Mutations in a minibinder designed against Vibrio brasiliensis LuxU

The target is the phosphorelay protein LuxU from Vibrio brasiliensis, or possibly one domain of it. Its binding site is mostly helical, with a phenylalanine contributed by a loop.

Target sequence: MEYSCTELNYLINNVCFGNEADAMSLIKNLRSEILALGICCDPTSQSFVSIEDISSRKHKLVGSSGLLGLFSLSKYLREIVFIDGQFEYNYYTFVASIRAIISYLDELIRQLGKGKSYRCTCHIE

Starting binder, 92 residues: MAKKKSSGKASKVIQEIANEIAENLGFKNVDASFIVVKSILVNKYGVDKKKVDERIEKYKDKLEKAKTKEEAVSVIKSLLEDFWDQIEEKEQ

Modelled complex:
């Protein structure tokens, strides 16, 4: 899952009406929720929760990311599958997915921090 | 006012939007909920940005104090209902 200038521009312009501080705040809050979900997937964590709870929290993040116009993220989250009774497999798979999601969100944060003049454009050769 | 087309379209749409936002963003992320409500009101229903910002201030404390999804739905629904006419016009 890679940086999408189309999705960042949509969040800034269509959701936040040009308010880049709001866009930054929304991305950072989403990042925090993704990390919190990762902790809940760790079977050694005091915050560890059932597969049903993890799936429910993931589903809410699918909705949240979609409402923000981050459609690539919403699709990626929707495609994560948990296999009942496969706790170790589910944990490793989900941790890898969280790392990919955090990398995506960190790139959005980095691009937003550059200011409008220095961002990668939506025009791709 | 009582003579407005009572199709239930604005009421149904308002309920659906409020449920979606409260469930996915609601009382856990007040700022995000209002940003999304504003986006919908301005982009889909043509409401003036400044009027939306003014009405959000009216409901901000109530949404921050909401302890259940149902309370959050009620607050967001009330905010959307302040723009009933604009929503009804577009949904007809």
């Amino acid at each position: 899952m890679e940086y999408s200038c189309t999705e960042l521009n949509y969040l800034i312009n269509n959701v936040c009406f040009g308010n880049e501080a709001d866009a930054m705040s929304l991305i950072k809050n989403l990042r925090s929720e993704i990390l919190a979900l990762g902790i809940c997937c760790d079977p050694t964590s005091q915050s560890f929760v059932s597969i049903e709870d993890i799936s429910s929290r993931k589903h809410k993040l699918v909705g949240s990311s979609g409402l923000l116009g981050l459609f690539s993220l919403s699709k990626y989250l929707r495609e994560i599958v948990f296999i009942d009774g496969q706790f170790e497999y589910n944990y490793y798979t989900f941790v890898a997915s969280i790392r990919a999601i955090i990398s995506y969100l960190d790139e959005l944060i980095r691009q937003l921090g550059k200011g409008k003049s220095y961002r990668c454009t939506c025009h791709i050769e | 006012m009582a003579k407005k087309k009572s199709s239930g379209k604005a009421s149904k749409v308002i309920q659906e939007i409020a449920n979606e936002i409260a469930e996915n963003l609601g009382f856990k992320n007040v700022d995000a909920s209002f940003i999304v409500v504003k986006s919908i009101l301005v982009n889909k229903y043509g409401v003036d940005k400044k009027k939306v910002d003014e009405r959000i201030e009216k409901y901000k404390d109530k949404l921050e104090k909401a302890k259940t999804k149902e309370e959050a739905v009620s607050v967001i629904k009330s905010l959307l209902e302040d723009f009933w006419d604009q929503i009804e016009e577009k949904e007809q």

At the start, binder helix 1 lies against target Gly63, Ser64 and Leu67. Helix 2 meets target Asn14, Val15, Phe17, Asp22, Leu26 and Leu67, and helix 3 also reaches Phe17. All structures and effects on binding are computed, not measured. Each variant is built on the best design so far and compared with it, and mutations are kept only where stated.

1. Once N43D is made, the binder is predicted to grip the target far more loosely. Binder Asn43, in helix 2, hydrogen-bonds to the backbone of target Asn14 and rests on Phe17, whereas the variant cannot be placed reliably. Aspartate adds a charge and lacks the amide's hydrogen-bond donor, which may break the backbone link.

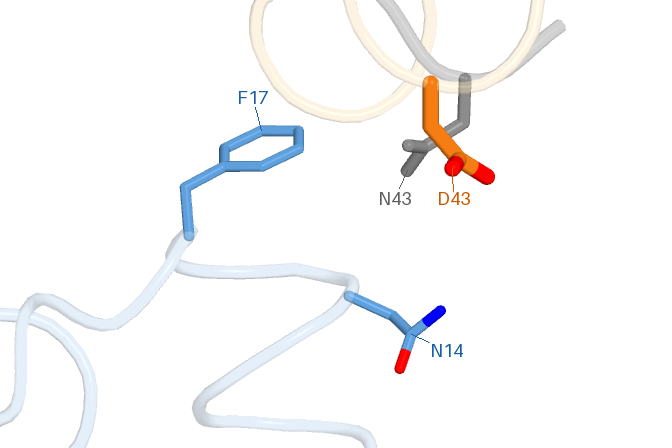
N43D, with the old side chain in gray, the new one in orange, and target Asn14 and Phe17 in blue. Throughout, dashed lines are the polar contacts of just the one model drawn; the text counts only contacts that most of the models share.

2. Variant E20M has a predicted affinity similar to that of the starting design. Both glutamate and methionine at this helix 1 position lie against target Leu67, suggesting that glutamate's methylene groups already supply enough nonpolar surface.

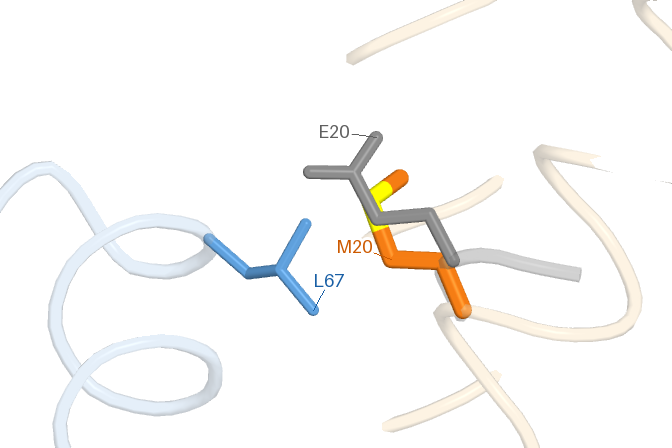
E20M beside target Leu67.

3. After K38M, the modelled interface is plausibly as stable as before. Binder Lys38, in helix 2, leans on target Phe17, and so does methionine. The ring probably uses the aliphatic stem of either residue, with little need for the charge.

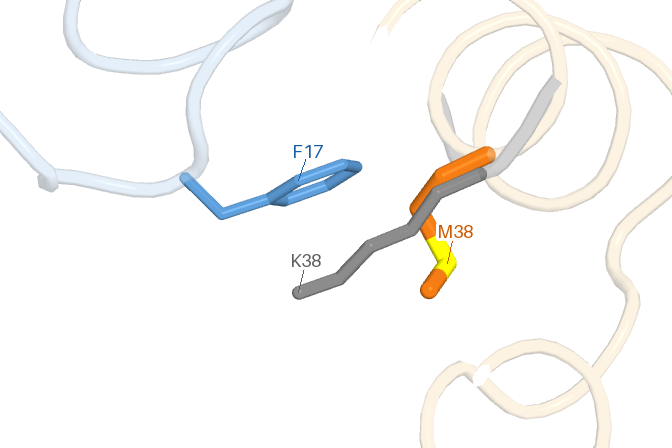
K38M beside target Phe17.

4. Under S39A, the interface is expected to become stronger, and the mutation is kept. Binder Ser39, in helix 2, hydrogen-bonds to the backbone of target Asn14 and contacts Val15 and Phe17. Alanine gives up the bond but retains the packing. Its methyl group may better suit these nonpolar neighbours, and it also favors a helix more than serine does.

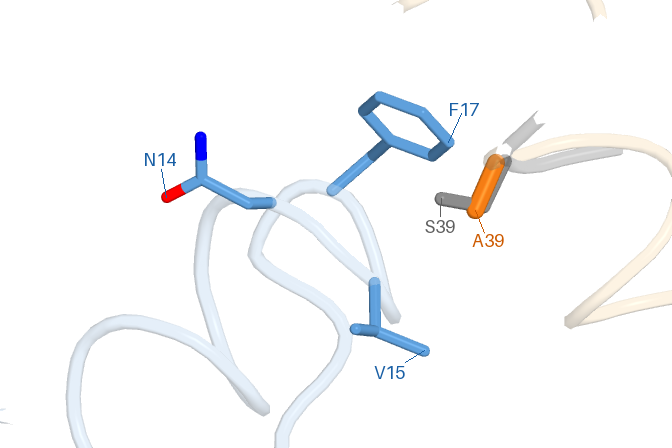
S39A with target Asn14, Val15 and Phe17.

5. With E23D in place, the binder is predicted to hold the target more loosely. Binder Glu23, in helix 1, only grazes target Lys60, while aspartate forms a salt bridge with it. That added contact does not explain the loss.

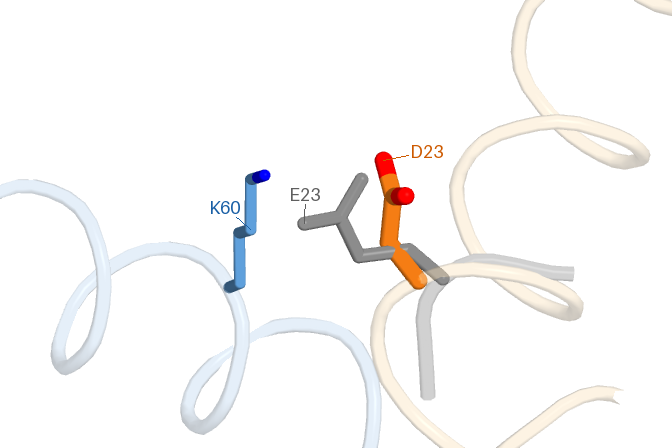
E23D near target Lys60, with the old binder laid onto the new pose.

6. Variant L25F has higher predicted affinity and is carried forward. In the preceding model, binder Leu25 in helix 1 contacts target Leu67; phenylalanine spans Ser64, Leu67 and Leu68. The neighbouring binder Asn24 also gains contact with Leu67. The broad aromatic ring likely covers this leucine patch more fully.

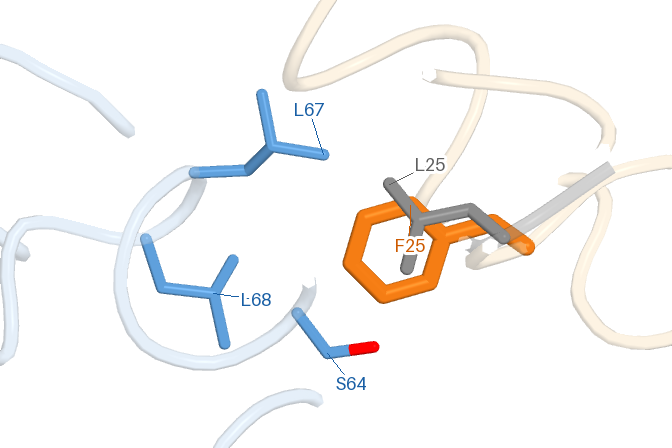
L25F with target Ser64, Leu67 and Leu68.

7. The computed interface after E20D+V42A appears about as stable as before. In helix 1, the shorter Asp20 loses most of its contact with target Leu67, while in helix 2, Ala42 still meets target Phe17 as valine did. The pair is tolerated, although the separate effects are unknown.

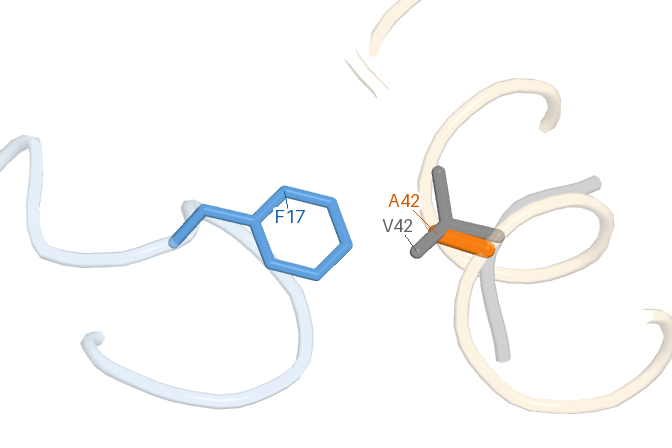
V42A beside target Phe17.

8. Under K44E, the interface is predicted to become neither stronger nor weaker. Neither side chain at this helix 2 position makes lasting contact with the target, which probably explains why reversing the charge matters little.

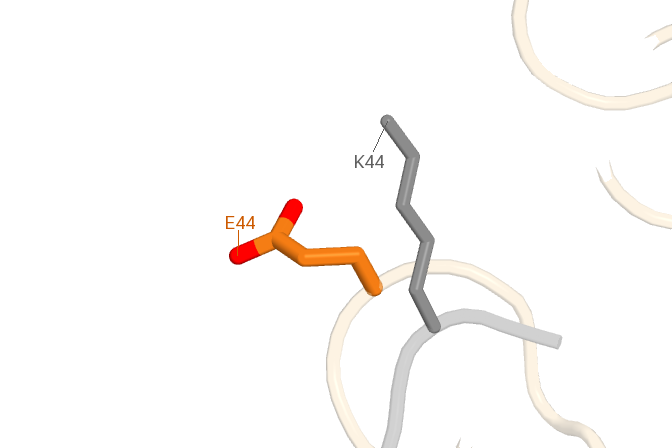
K44E, with no target residue close enough to be drawn.

9. Once N24A+V73A is made, the binder is expected to grip more tightly, and both mutations are kept. Binder Asn24, in helix 1, contacts target Gly63, Ser64 and Leu67 and hydrogen-bonds to the backbone and side chain of Ser64. Alanine simply sits against Ser64. Binder position 73, in helix 4, has no persistent target contact before or after. Better helix formation or a lower cost of burying polar atoms could contribute, but neither mutation can be credited alone.

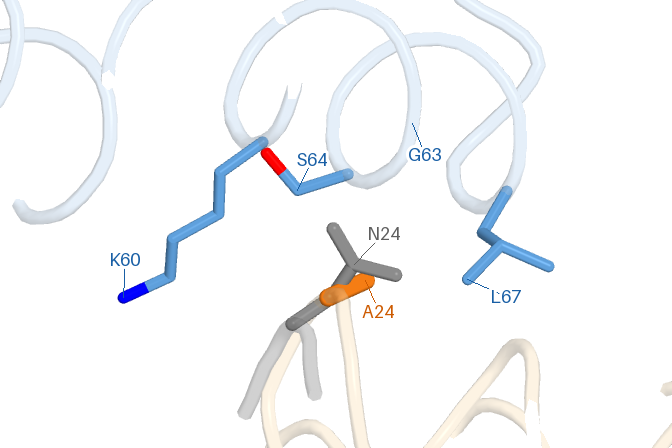
N24A with target Lys60, Gly63, Ser64 and Leu67.

10. Variant V42E has far lower predicted affinity than the best design so far. Binder Val42 lies against target Phe17, and with glutamate no dependable bound arrangement emerges. Since alanine is tolerated here in variant 7, the likely problem is a longer, charged side chain beside the nonpolar ring.

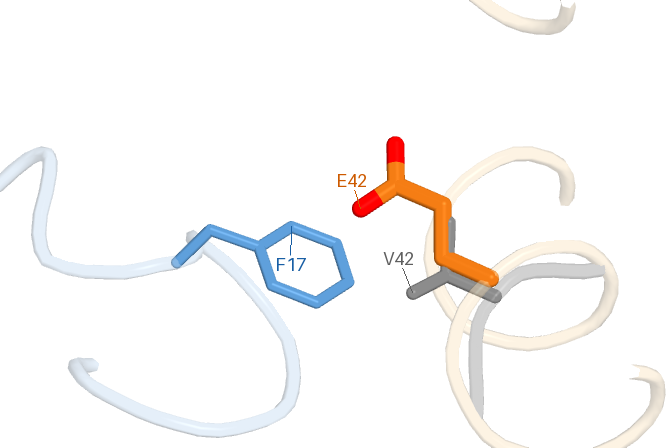
V42E near target Phe17, with the variant laid onto the earlier design's pose.

11. After F25M, the modelled interface is plausibly less stable. Methionine retains the contacts of binder Phe25 with target Ser64 and Leu67 but loses Leu68. Like the original leucine, it seems to fill this space less well than a rigid, flat ring.

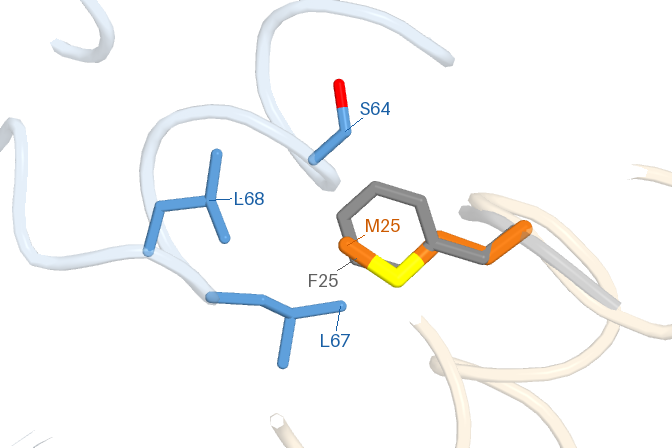
F25M with target Ser64, Leu67 and Leu68.

12. Under A32Q, the interface is expected to weaken. Binder Ala32, in helix 2, just brushes target Leu26, whereas glutamine lies against Leu26 and Asn29 and hydrogen-bonds to Asn29. These gains do not account for the result, though confining a long polar side chain may cost more than it returns.

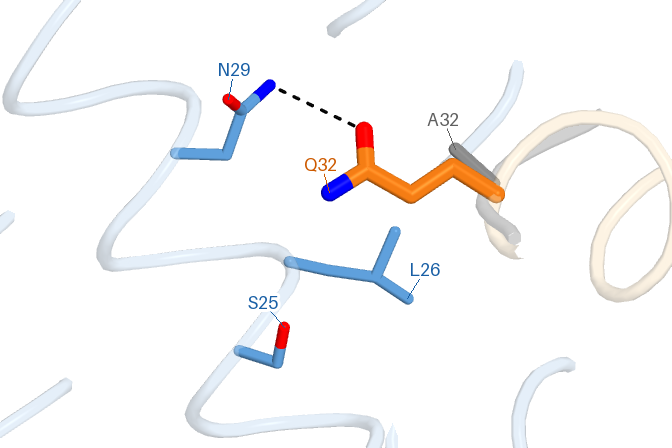
A32Q with target Ser25, Leu26 and Asn29.

13. With F25Y, the binder is predicted to hold the target about as tightly as before. Binder Phe25 fits against target Ser64, Leu67 and Leu68, while tyrosine only skims these residues, along with Leu26 and Asn29. An aromatic ring may therefore matter more here than the exact contacts it makes.

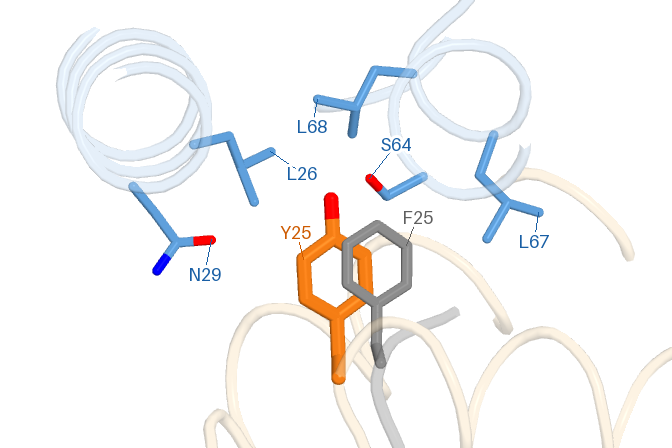
F25Y with target Leu26, Asn29, Ser64, Leu67 and Leu68.

14. Variant E23S is similar in computed affinity to the best design so far. Serine, like binder Glu23, makes only marginal contact with target Lys60, so the negative charge at this position appears dispensable.

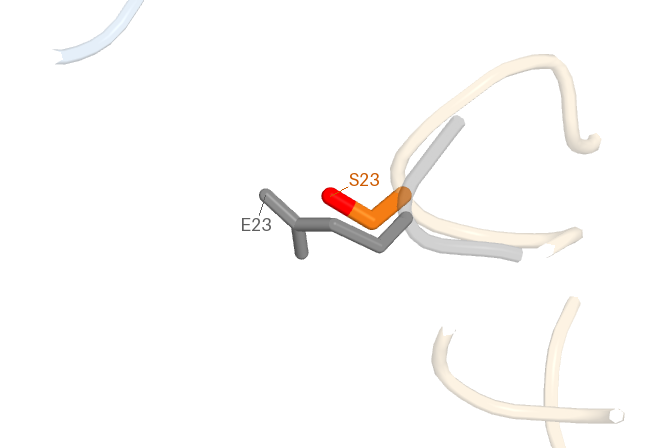
E23S, with no target residue near enough to be shown.

15. The predicted interface after E23W is plausibly no more or less stable. Tryptophan replaces a glancing contact with target Lys60 by packing against His59 and Lys60, and the backbone of binder Ala24 gains a hydrogen bond to target Ser64. The contacts do not show why no benefit follows.

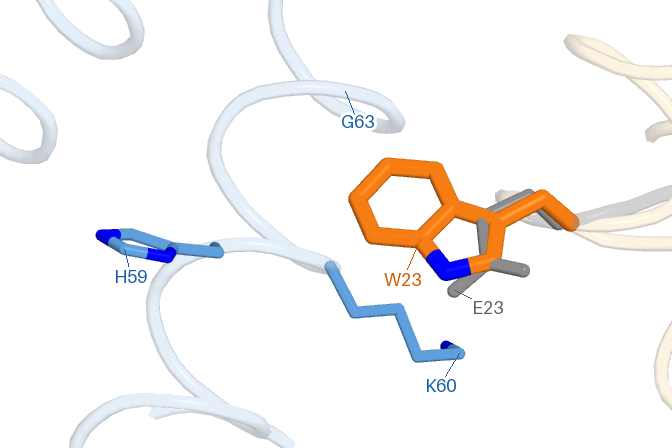
E23W with target His59, Lys60 and Gly63.

16. Under I35M+V36W, the interface is predicted to become far weaker. In helix 2, binder Ile35 contacts target Val15, Asp22 and Leu26, and binder Val36 contacts target Leu67. The double mutant has no trustworthy docked position. Longer or bulkier side chains may crowd the middle of the site, but the loss cannot be assigned to either mutation.

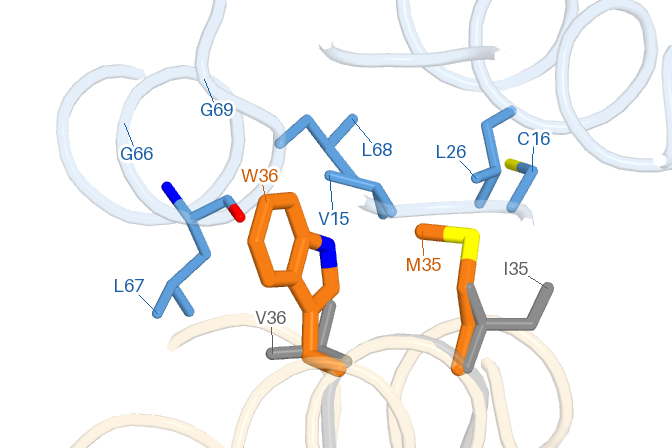
I35M+V36W laid onto the earlier design's pose, near target residues including Val15, Leu26, Leu67 and Leu68.

17. Once A39N is made, the expected grip on the target loosens. Binder Ala39 touches target Val15 and Phe17, while asparagine retains only Val15. Serine and asparagine both fare worse than alanine, which points to a preference for a small nonpolar side chain.

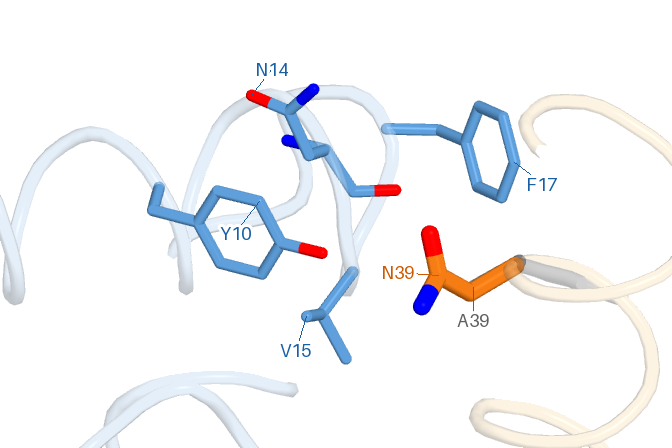
A39N with target Tyr10, Asn14, Val15 and Phe17.

18. Variant K28E has higher predicted affinity and is kept. Binder Lys28, in the loop between helices 1 and 2, makes no sustained target contact, whereas glutamate forms a salt bridge with target Lys60. The backbone of binder Ala24 also gains a hydrogen bond to target Ser64. That bond appears without benefit in variant 15, so charge pairing is the likelier cause.

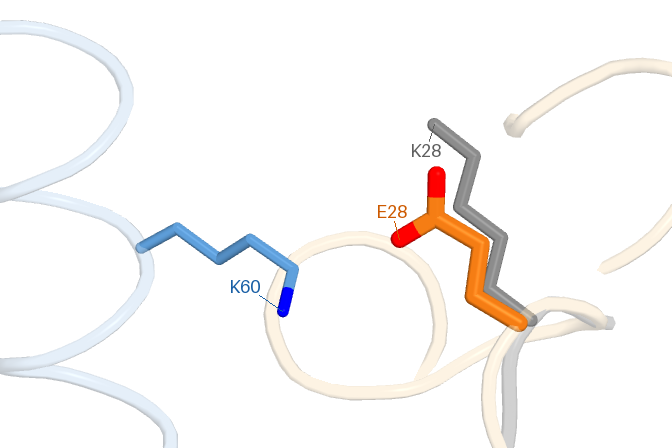
K28E beside target Lys60.

The best design overall carries N24A+L25F+K28E+S39A+V73A. It is predicted to bind far better than the starting design, and its interface is modelled with confidence.

Final sequence: MAKKKSSGKASKVIQEIANEIAEAFGFENVDASFIVVKAILVNKYGVDKKKVDERIEKYKDKLEKAKTKEEAASVIKSLLEDFWDQIEEKEQ

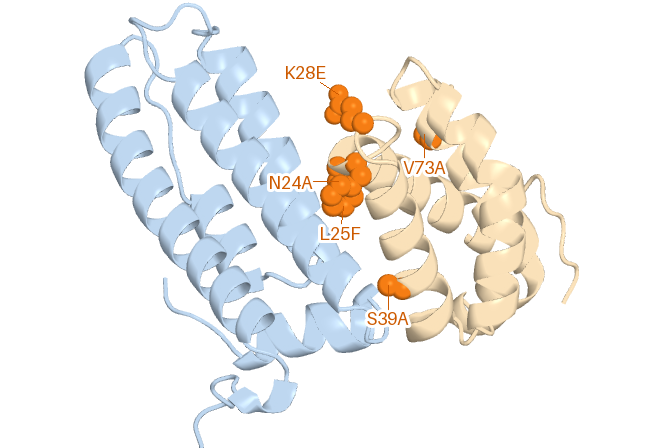
The final complex, with the target in pale blue, the binder in pale orange and the side chains that differ from the start as orange spheres.

The predictions favor a binder that covers the target's nonpolar patches closely. Target Leu67 and Leu68 are best met by an aromatic ring at binder position 25, with binder Glu20 and Val36 also on Leu67. Target Val15 and Leu26 are covered by binder Ile35, with a small, nonpolar Ala39 beside Val15. Target Phe17 suits valine or alanine at binder position 42 and the aliphatic stems of binder Lys38 and Lys49. The favored polar partners are the amide of binder Asn43 for the backbone of target Asn14, and binder Glu28 for target Lys60. Alanine at binder position 24, against target Ser64, is favored in combination with Ala73.

The predictions disfavor acidic residues at binder positions 42 and 43, polar residues at 39, methionine at 25, glutamine at 32, aspartate at 23, and enlarging 35 and 36 together. An extra hydrogen bond or salt bridge does not by itself assure tighter predicted binding.